Q: How does a binder grip a surface where greasy side chains lie among lysines and glutamates? It has to cover the hydrophobic parts without burying a charge unpaired. The target here is a DUF2624 domain-containing protein from Peribacillus, and the binder is a nanobody.

Target sequence: MKFYEMMVNQKINNIKRDELLKIGRQYGVILSPEHAEKIASILNGKNINIFDPQQRQQVIQNIAAIAGKKTALQIESIFNKLT

Starting nanobody: QVQLQESGGGLVQAGGSLRLSCTTSGRNFIVARMSWFRQAPGEEREFVGAIKNPEDRTDYADSVKGRFTISRDNAKNTFYLQMNSLKTEDTAVYYCAAFVLFIDEDDFLEEYWGQGTQVTVSS

Modelled complex:
Amino acid sequence: MKFYEMMVNQKINNIKRDELLKIGRQYGVILSPEHAEKIASILNGKNINIFDPQQRQQVIQNIAAIAGKKTALQIESIFNKLT
Amino acid sequence: QVQLQESGGGLVQAGGSLRLSCTTSGRNFIVARMSWFRQAPGEEREFVGAIKNPEDRTDYADSVKGRFTISRDNAKNTFYLQMNSLKTEDTAVYYCAAFVLFIDEDDFLEEYWGQGTQVTVSS
């Protein structure tokens, strides 16, 4: 795994609620603090590799279940910029 | 903070070639994606192409495929847009834009833009 991929995965897997709220405002993803907390819990500490298409898809499905499909698609767009 | 500076613009005859540069400066960042856009007067800004991590994969607008090539030189912190077979329709201000990741920061993705460089293609 290249250094770039390791760094991206580390940032995703350590993301906090407040960081996610900031990213949301920056990229036009309107998140409630409750949704941001739940999404951070999906991502934080899960050892997710977003460069694996199956793992990336599963994460997006989990986000849709918690925060809705619109939010999940917006987050998927951000993942696509990284991958 | 990251700064982007375009250079290499100028006047060129149709059918000619020109190479633009986008030099990055700043500390402790990696460029996730570098994109080139262009804008002619009175028109919307148009995507030209991009190079992205991992593996420097490239993508181009249909209007420039086969004529334009994006590359990078990590030693010089510089990205290039090689423009061949130029047409008068390629006349525009060209901008580079970067999504970057900061190594030592909590911030995740930041977008930076250059000031632009003029390309004029005469018939």

A: The structures and binding outcomes are all computed predictions, not measurements. At the start, the nanobody's CDR1 and CDR2 loops gather around target Tyr4, while CDR3 lies across a largely helical surface that includes target Met7, Lys11, Ile23 and Tyr27. Each step is compared with the baseline, the best design so far.

Q: What is the expected binding outcome of L101K, E105Q and E110D together?

A: Probably diminished binding, so the baseline stays. In the starting CDR3, Leu101 rests on target Tyr4 and Met7, Glu105 makes a backbone hydrogen bond with target Lys11, and Glu110 hydrogen-bonds to target Gln26. The variant has no reliable placement. A lysine on a hydrophobic patch may be costly, but the three effects cannot be separated.

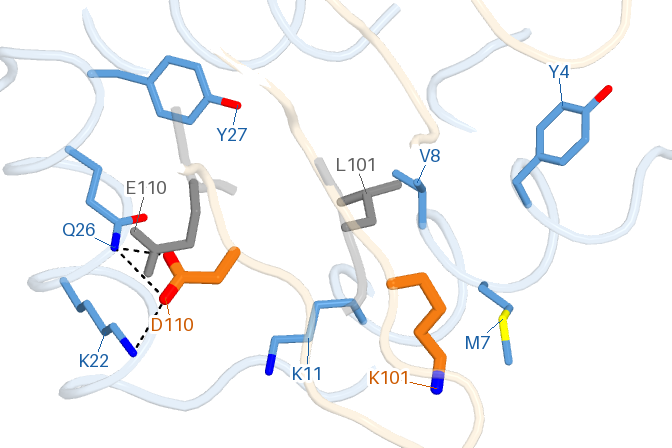
L101K and E110D near target Tyr4, Met7 and Gln26, with old side chains gray, new ones orange and target residues blue. Throughout, dashed lines are the polar contacts of just the one model drawn; the description keeps to bonds found in a majority of the models.

Q: Tell me plainly whether P54Y helps or harms binding.

A: It helps greatly in the prediction, and joins the baseline. In CDR2, Pro54 touches target Tyr4, Glu5 and Phe51; tyrosine keeps the latter two and exchanges Tyr4 for Thr83. Binder Lys52 gains a hydrogen bond to the backbone of target Asn80. The larger ring may seat the loop better, outweighing two losses: binder Glu55's salt bridge with target Lys2, and binder Leu109's contact with target Leu82.

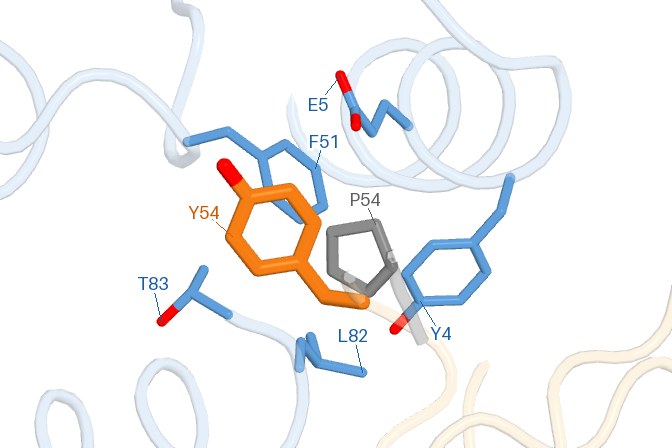
P54Y among target Tyr4, Glu5, Phe51 and Thr83.

Q: Does the R33Y variant still hold onto the target as well as before?

A: Yes, about as well, by prediction, and the baseline keeps arginine. Either side chain at this CDR1 position lies against target Lys81, which suggests that the contact depends more on packing than on charge.

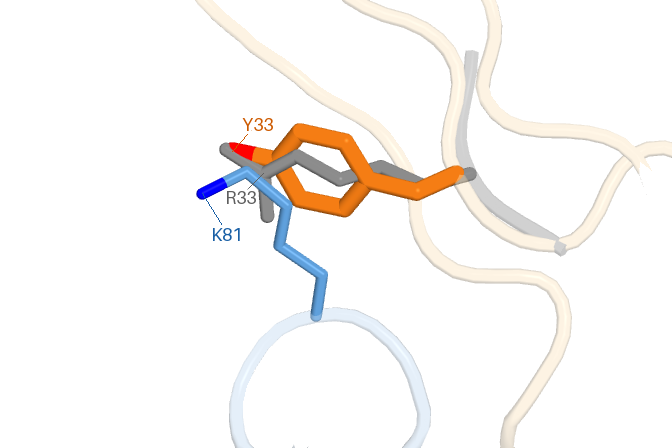
R33Y beside target Lys81.

Q: Would you expect E111P to loosen the binder's hold?

A: Yes, the predicted hold loosens sharply, and the mutation is dropped. Binder Glu111 only grazes target Tyr27, and the variant cannot be placed with confidence, so contacts do not explain the loss. Proline restricts the backbone and lacks an amide hydrogen, which might distort the base of CDR3.

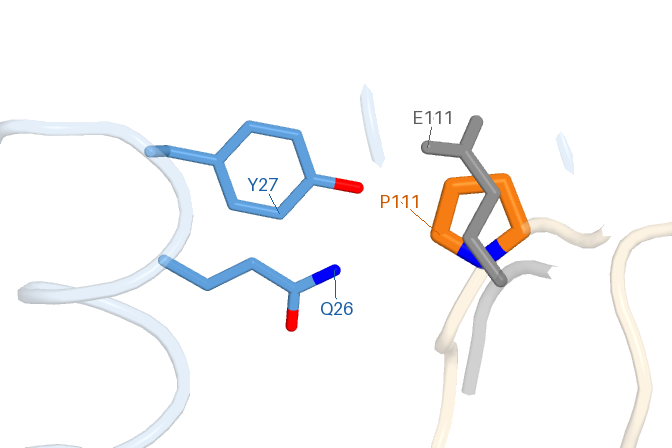
E111P near target Gln26 and Tyr27.

Q: Is combining R33L, F102W and F108Y neutral as far as binding goes?

A: No, it is predicted to be very detrimental, and none is kept. In the baseline, binder Arg33 meets target Lys81, binder Phe102 makes a backbone hydrogen bond with target Lys11, and binder Phe108 nestles among target Lys11, Ile12, Ile15 and Ile23. No convincing complex emerges for the variant. A hydroxyl may sit poorly among those isoleucines, though either other mutation could be responsible.

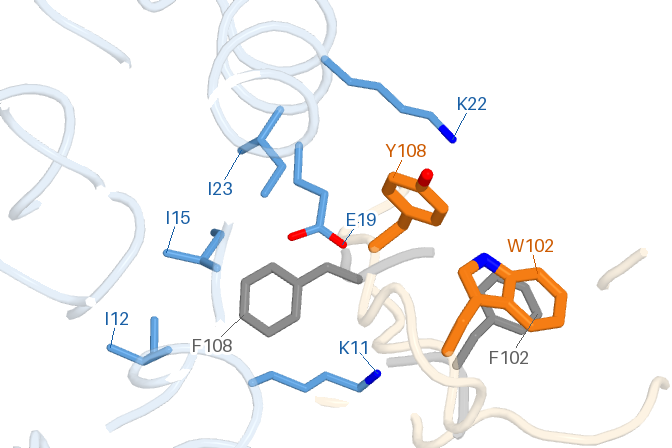
F108Y and F102W laid onto the baseline pose, near target Lys11, Ile12, Ile15 and Ile23.

Q: Does the K52T variant bind less well than the baseline?

A: Yes, less well in the model, so lysine stays. From CDR2, Lys52 runs along target Lys81 and Thr83 and hydrogen-bonds to the backbone of target Asn80. Threonine merely brushes target Lys81, Leu82 and Thr83, and is probably too short to make that bond.

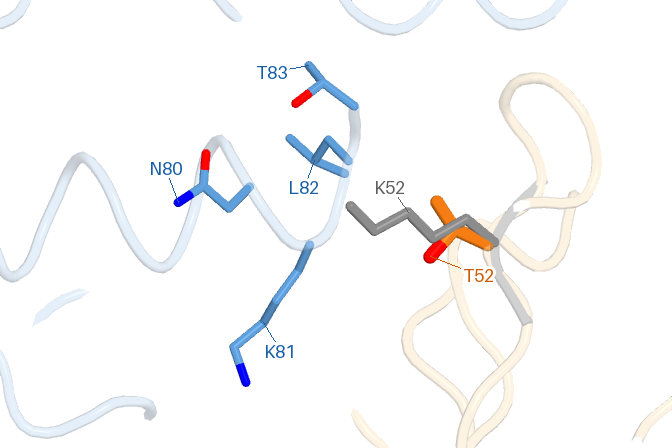
K52T beside target Asn80, Lys81, Leu82 and Thr83.

Q: What binding outcome is expected from F99L?

A: Probably improved binding, and this becomes the baseline. In CDR3, Phe99 contacts target Tyr27 and Lys81, whereas leucine keeps only Lys81. Binder Leu109 regains target Leu82 but loses its backbone hydrogen bond with target Tyr27, and binder Leu101 leaves target Met7. The smaller residue may let the loop settle differently, but the contacts offer no clear reason for the gain.

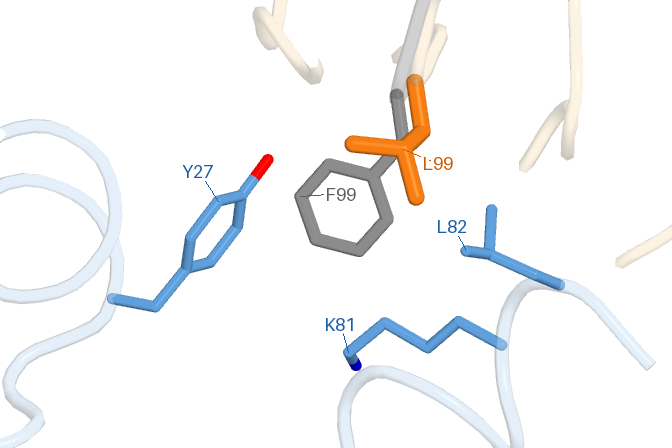
F99L near target Tyr27, Lys81 and Leu82.

Q: Do L99I, L101I and I103F together help or harm?

A: They harm predicted binding and are set aside. Binder residue 99 still touches target Lys81, residue 101 shifts from target Tyr4 to Lys11, and residue 103 adds target Phe3 to Met7. Binder Leu109 gains contacts too, but binder Ile30 loses target Phe3 and Met7, and binder Asp107 loses a backbone hydrogen bond with target Lys11. The new ring may be competing with CDR1 for the same patch.

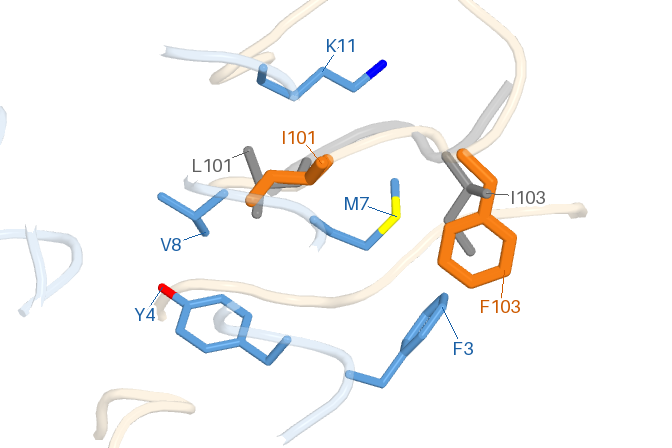
L101I and I103F near target Phe3, Tyr4, Met7 and Lys11.

Q: With D106E, F108Y and L109K, does the nanobody hold on as well as before?

A: No, its computed hold is far weaker, and the baseline stands. Beforehand, binder Asp106 scarcely reaches target Glu19, binder Phe108 sits among the target's isoleucines, and both it and binder Leu109 touch target Leu82. The variant has no dependable pose. Adding a hydroxyl and a charge to this greasy stretch plausibly makes it harder to bury.

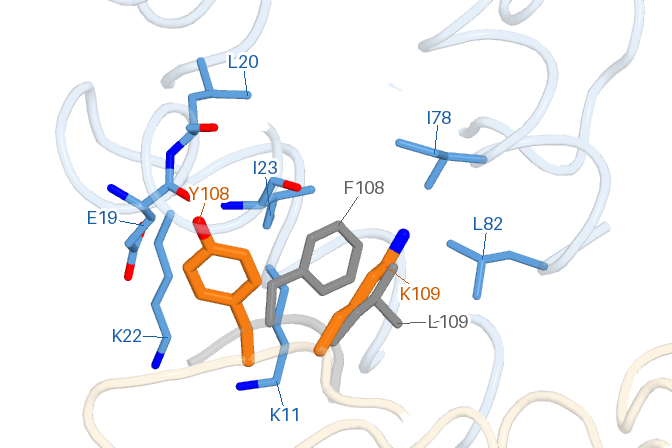
F108Y and L109K laid onto the baseline pose, near target Lys11, Ile23, Ile78 and Leu82.

Q: Would you expect I103L, F108W and E110K to loosen the hold?

A: No, they tighten it in the prediction, and all three enter the baseline. Binder Leu103 keeps target Met7 and adds a backbone hydrogen bond with target Lys11. Binder Trp108 retains target Lys11, Ile12 and Ile23, giving up Ile15 and Leu82. Binder Lys110 leans on target Gln26, where glutamate has a hydrogen bond plus a salt bridge to target Lys22.

Nearby, binder Leu101 trades target Tyr4 for Val8, binder Leu109 gains target Ile23, and binder Asp107 loses its polar links to target Lys11 and Lys22. Better hydrophobic fit may outweigh the lost salt bridges, but no single mutation can take the credit.

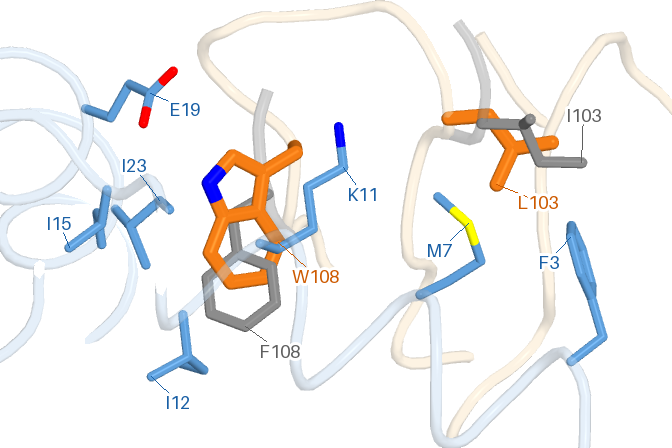
F108W and I103L among target Met7, Lys11, Ile12 and Ile23.

Q: Is I30Y a neutral change for binding?

A: No, it is modelled as strongly detrimental, so isoleucine remains. In CDR1, Ile30 fits against target Phe3, Tyr4 and Met7. Tyrosine reaches only Tyr4, and binder Lys110 also leaves target Gln26. The patch seems to suit a compact, branched side chain better than a long, flat one.

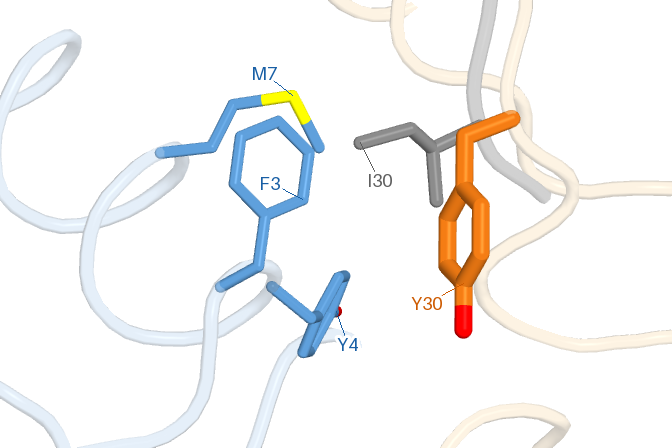
I30Y beside target Phe3, Tyr4 and Met7.

Q: Does the L109D variant bind less well than the baseline?

A: Yes, far less well by prediction, and it is discarded. Binder Leu109 lies against target Ile23 and Tyr27. Aspartate keeps Tyr27 and forms hydrogen bonds with it and target Gln26, but loses Ile23. Other contacts shift, with binder Leu99 losing the target Tyr27 contact it has in this baseline. The new bonds probably cannot repay the cost of stripping water from a carboxylate.

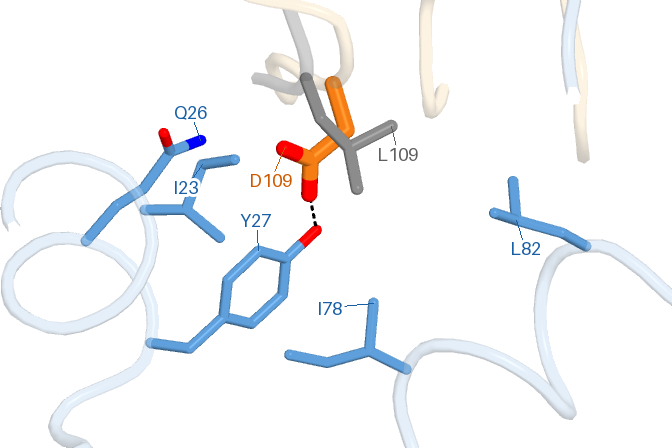
L109D near target Ile23, Gln26 and Tyr27.

Q: What is the expected outcome of R57L?

A: Probably unchanged binding, and the baseline retains arginine. In CDR2, Arg57 hydrogen-bonds to the backbone of target Thr83, which leucine hardly touches. That bond appears to add little, perhaps because water can replace it.

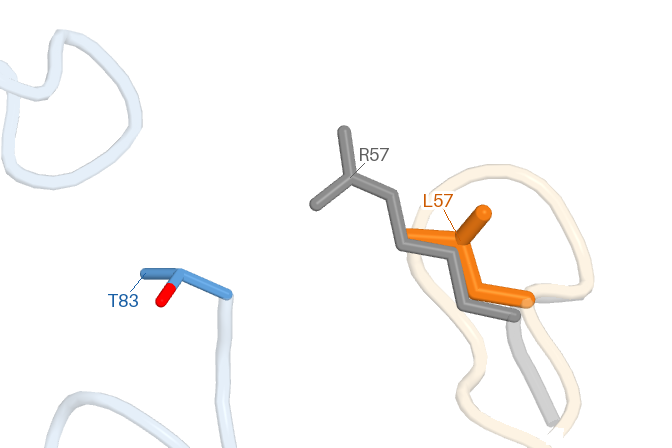
R57L beside target Thr83.

Q: Tell me whether Y54S, L101F and D107G together help or harm.

A: They do great harm to predicted binding, and none carries forward. Binder Ser54 keeps target Phe51 but loses Glu5 and Thr83, while binder Gly107 gives up aspartate's contact with target Lys22. Binder Phe101 spreads beyond target Val8 and Lys11 onto Tyr4, Met7 and Leu82. Meanwhile, binder Ile30 loses target Met7, and binder Arg33 and Lys52 lose target Lys81. Wider contact at one position need not mean a better interface.

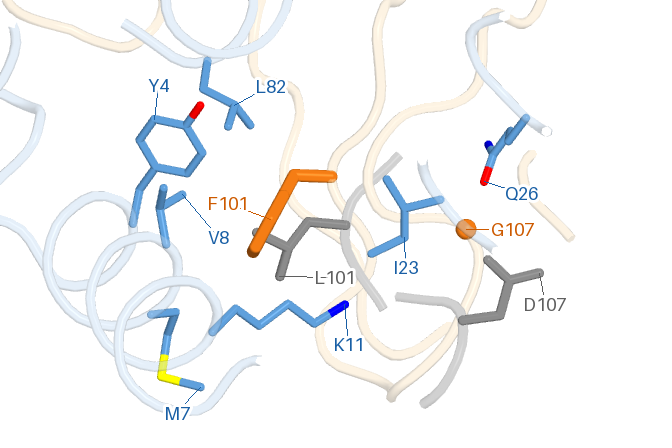
L101F and D107G with target Tyr4, Met7, Val8, Lys11 and Leu82.

Q: Does a variant with A32K, K52E and W108E still hold on as well?

A: No, it is expected to hold far less well, leaving the baseline unchanged. Binder Ala32 normally rests on target Tyr4, binder Lys52 bonds to target Asn80, and binder Trp108 covers target Lys11, Ile12 and Ile23. The variant finds no trustworthy placement. Each mutation is suspect: lysine may crowd alanine's space, glutamate cannot donate lysine's hydrogen bond, and a carboxylate is a poor partner for isoleucines.

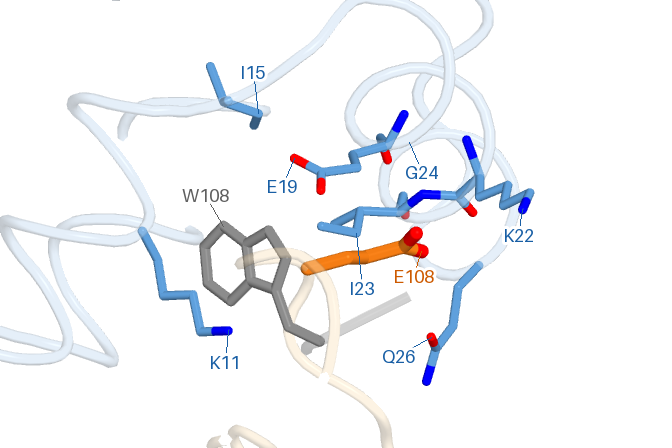
W108E laid onto the baseline pose, near target Lys11, Ile15, Glu19 and Ile23.

Q: Would you expect A32G, Y54F and W108F to loosen the hold?

A: Yes, the modelled hold loosens, so they are not adopted. Without alanine's methyl group, binder Gly32 only skims target Tyr4. Binder Phe54 keeps tyrosine's partners, and binder Phe108 swaps target Ile12 for Ile15. Binder Leu101 and Lys110 lose target Lys11 and Gln26, respectively. All three mutations remove atoms, which may slacken the packing, but their separate shares are unknown.

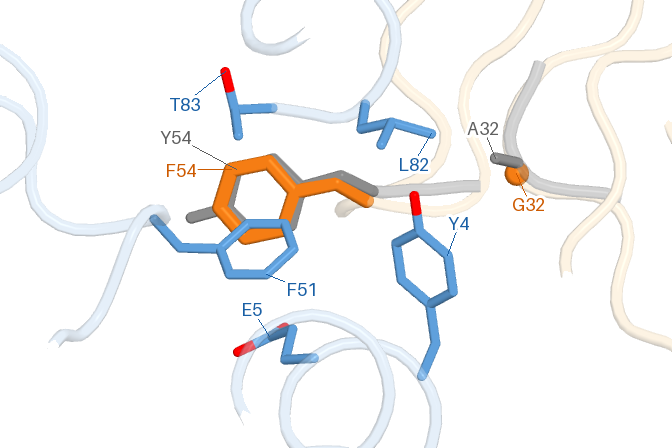
Y54F and A32G near target Tyr4, Glu5, Phe51 and Thr83.

Q: Which design comes out best overall?

A: The one carrying P54Y, F99L, I103L, F108W and E110K. It has a confidently modelled interface and is predicted to bind far better than the start.

Its sequence: QVQLQESGGGLVQAGGSLRLSCTTSGRNFIVARMSWFRQAPGEEREFVGAIKNYEDRTDYADSVKGRFTISRDNAKNTFYLQMNSLKTEDTAVYYCAALVLFLDEDDWLKEYWGQGTQVTVSS

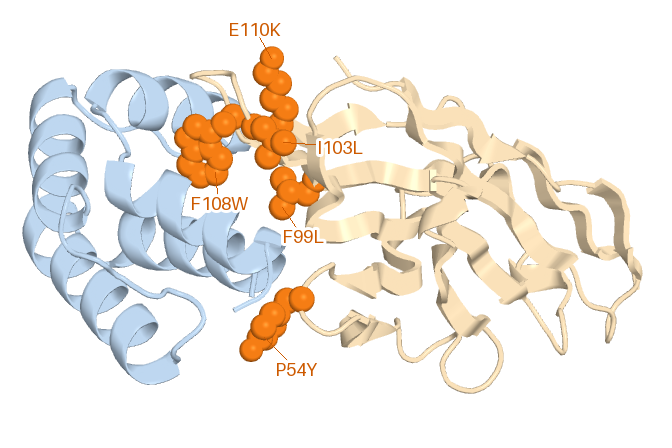
The whole final complex, with the target pale blue, the binder pale orange and side chains that differ from the start as orange spheres.

Q: So what does this target want from a binder?

A: The predictions favor well-fitted hydrophobic side chains along its helices: binder Ile30 and Ala32 around target Tyr4, Trp108 against target Ile12 and Ile23, and leucines at binder positions 99, 101, 103 and 109. In CDR2, they favor Tyr54 against target Phe51 and Thr83, and a long hydrogen-bond donor, Lys52, reaching target Asn80. Single mutations support the choices at binder positions 30, 52, 54, 99 and 109; the rest depend on combined changes.

Binder positions 33 and 57 each tolerate a substitution. The predictions argue against tyrosine at binder position 30, a short side chain at 52, proline at 111 and aspartate at 109, and, less certainly, against a hydroxyl or charge at 108.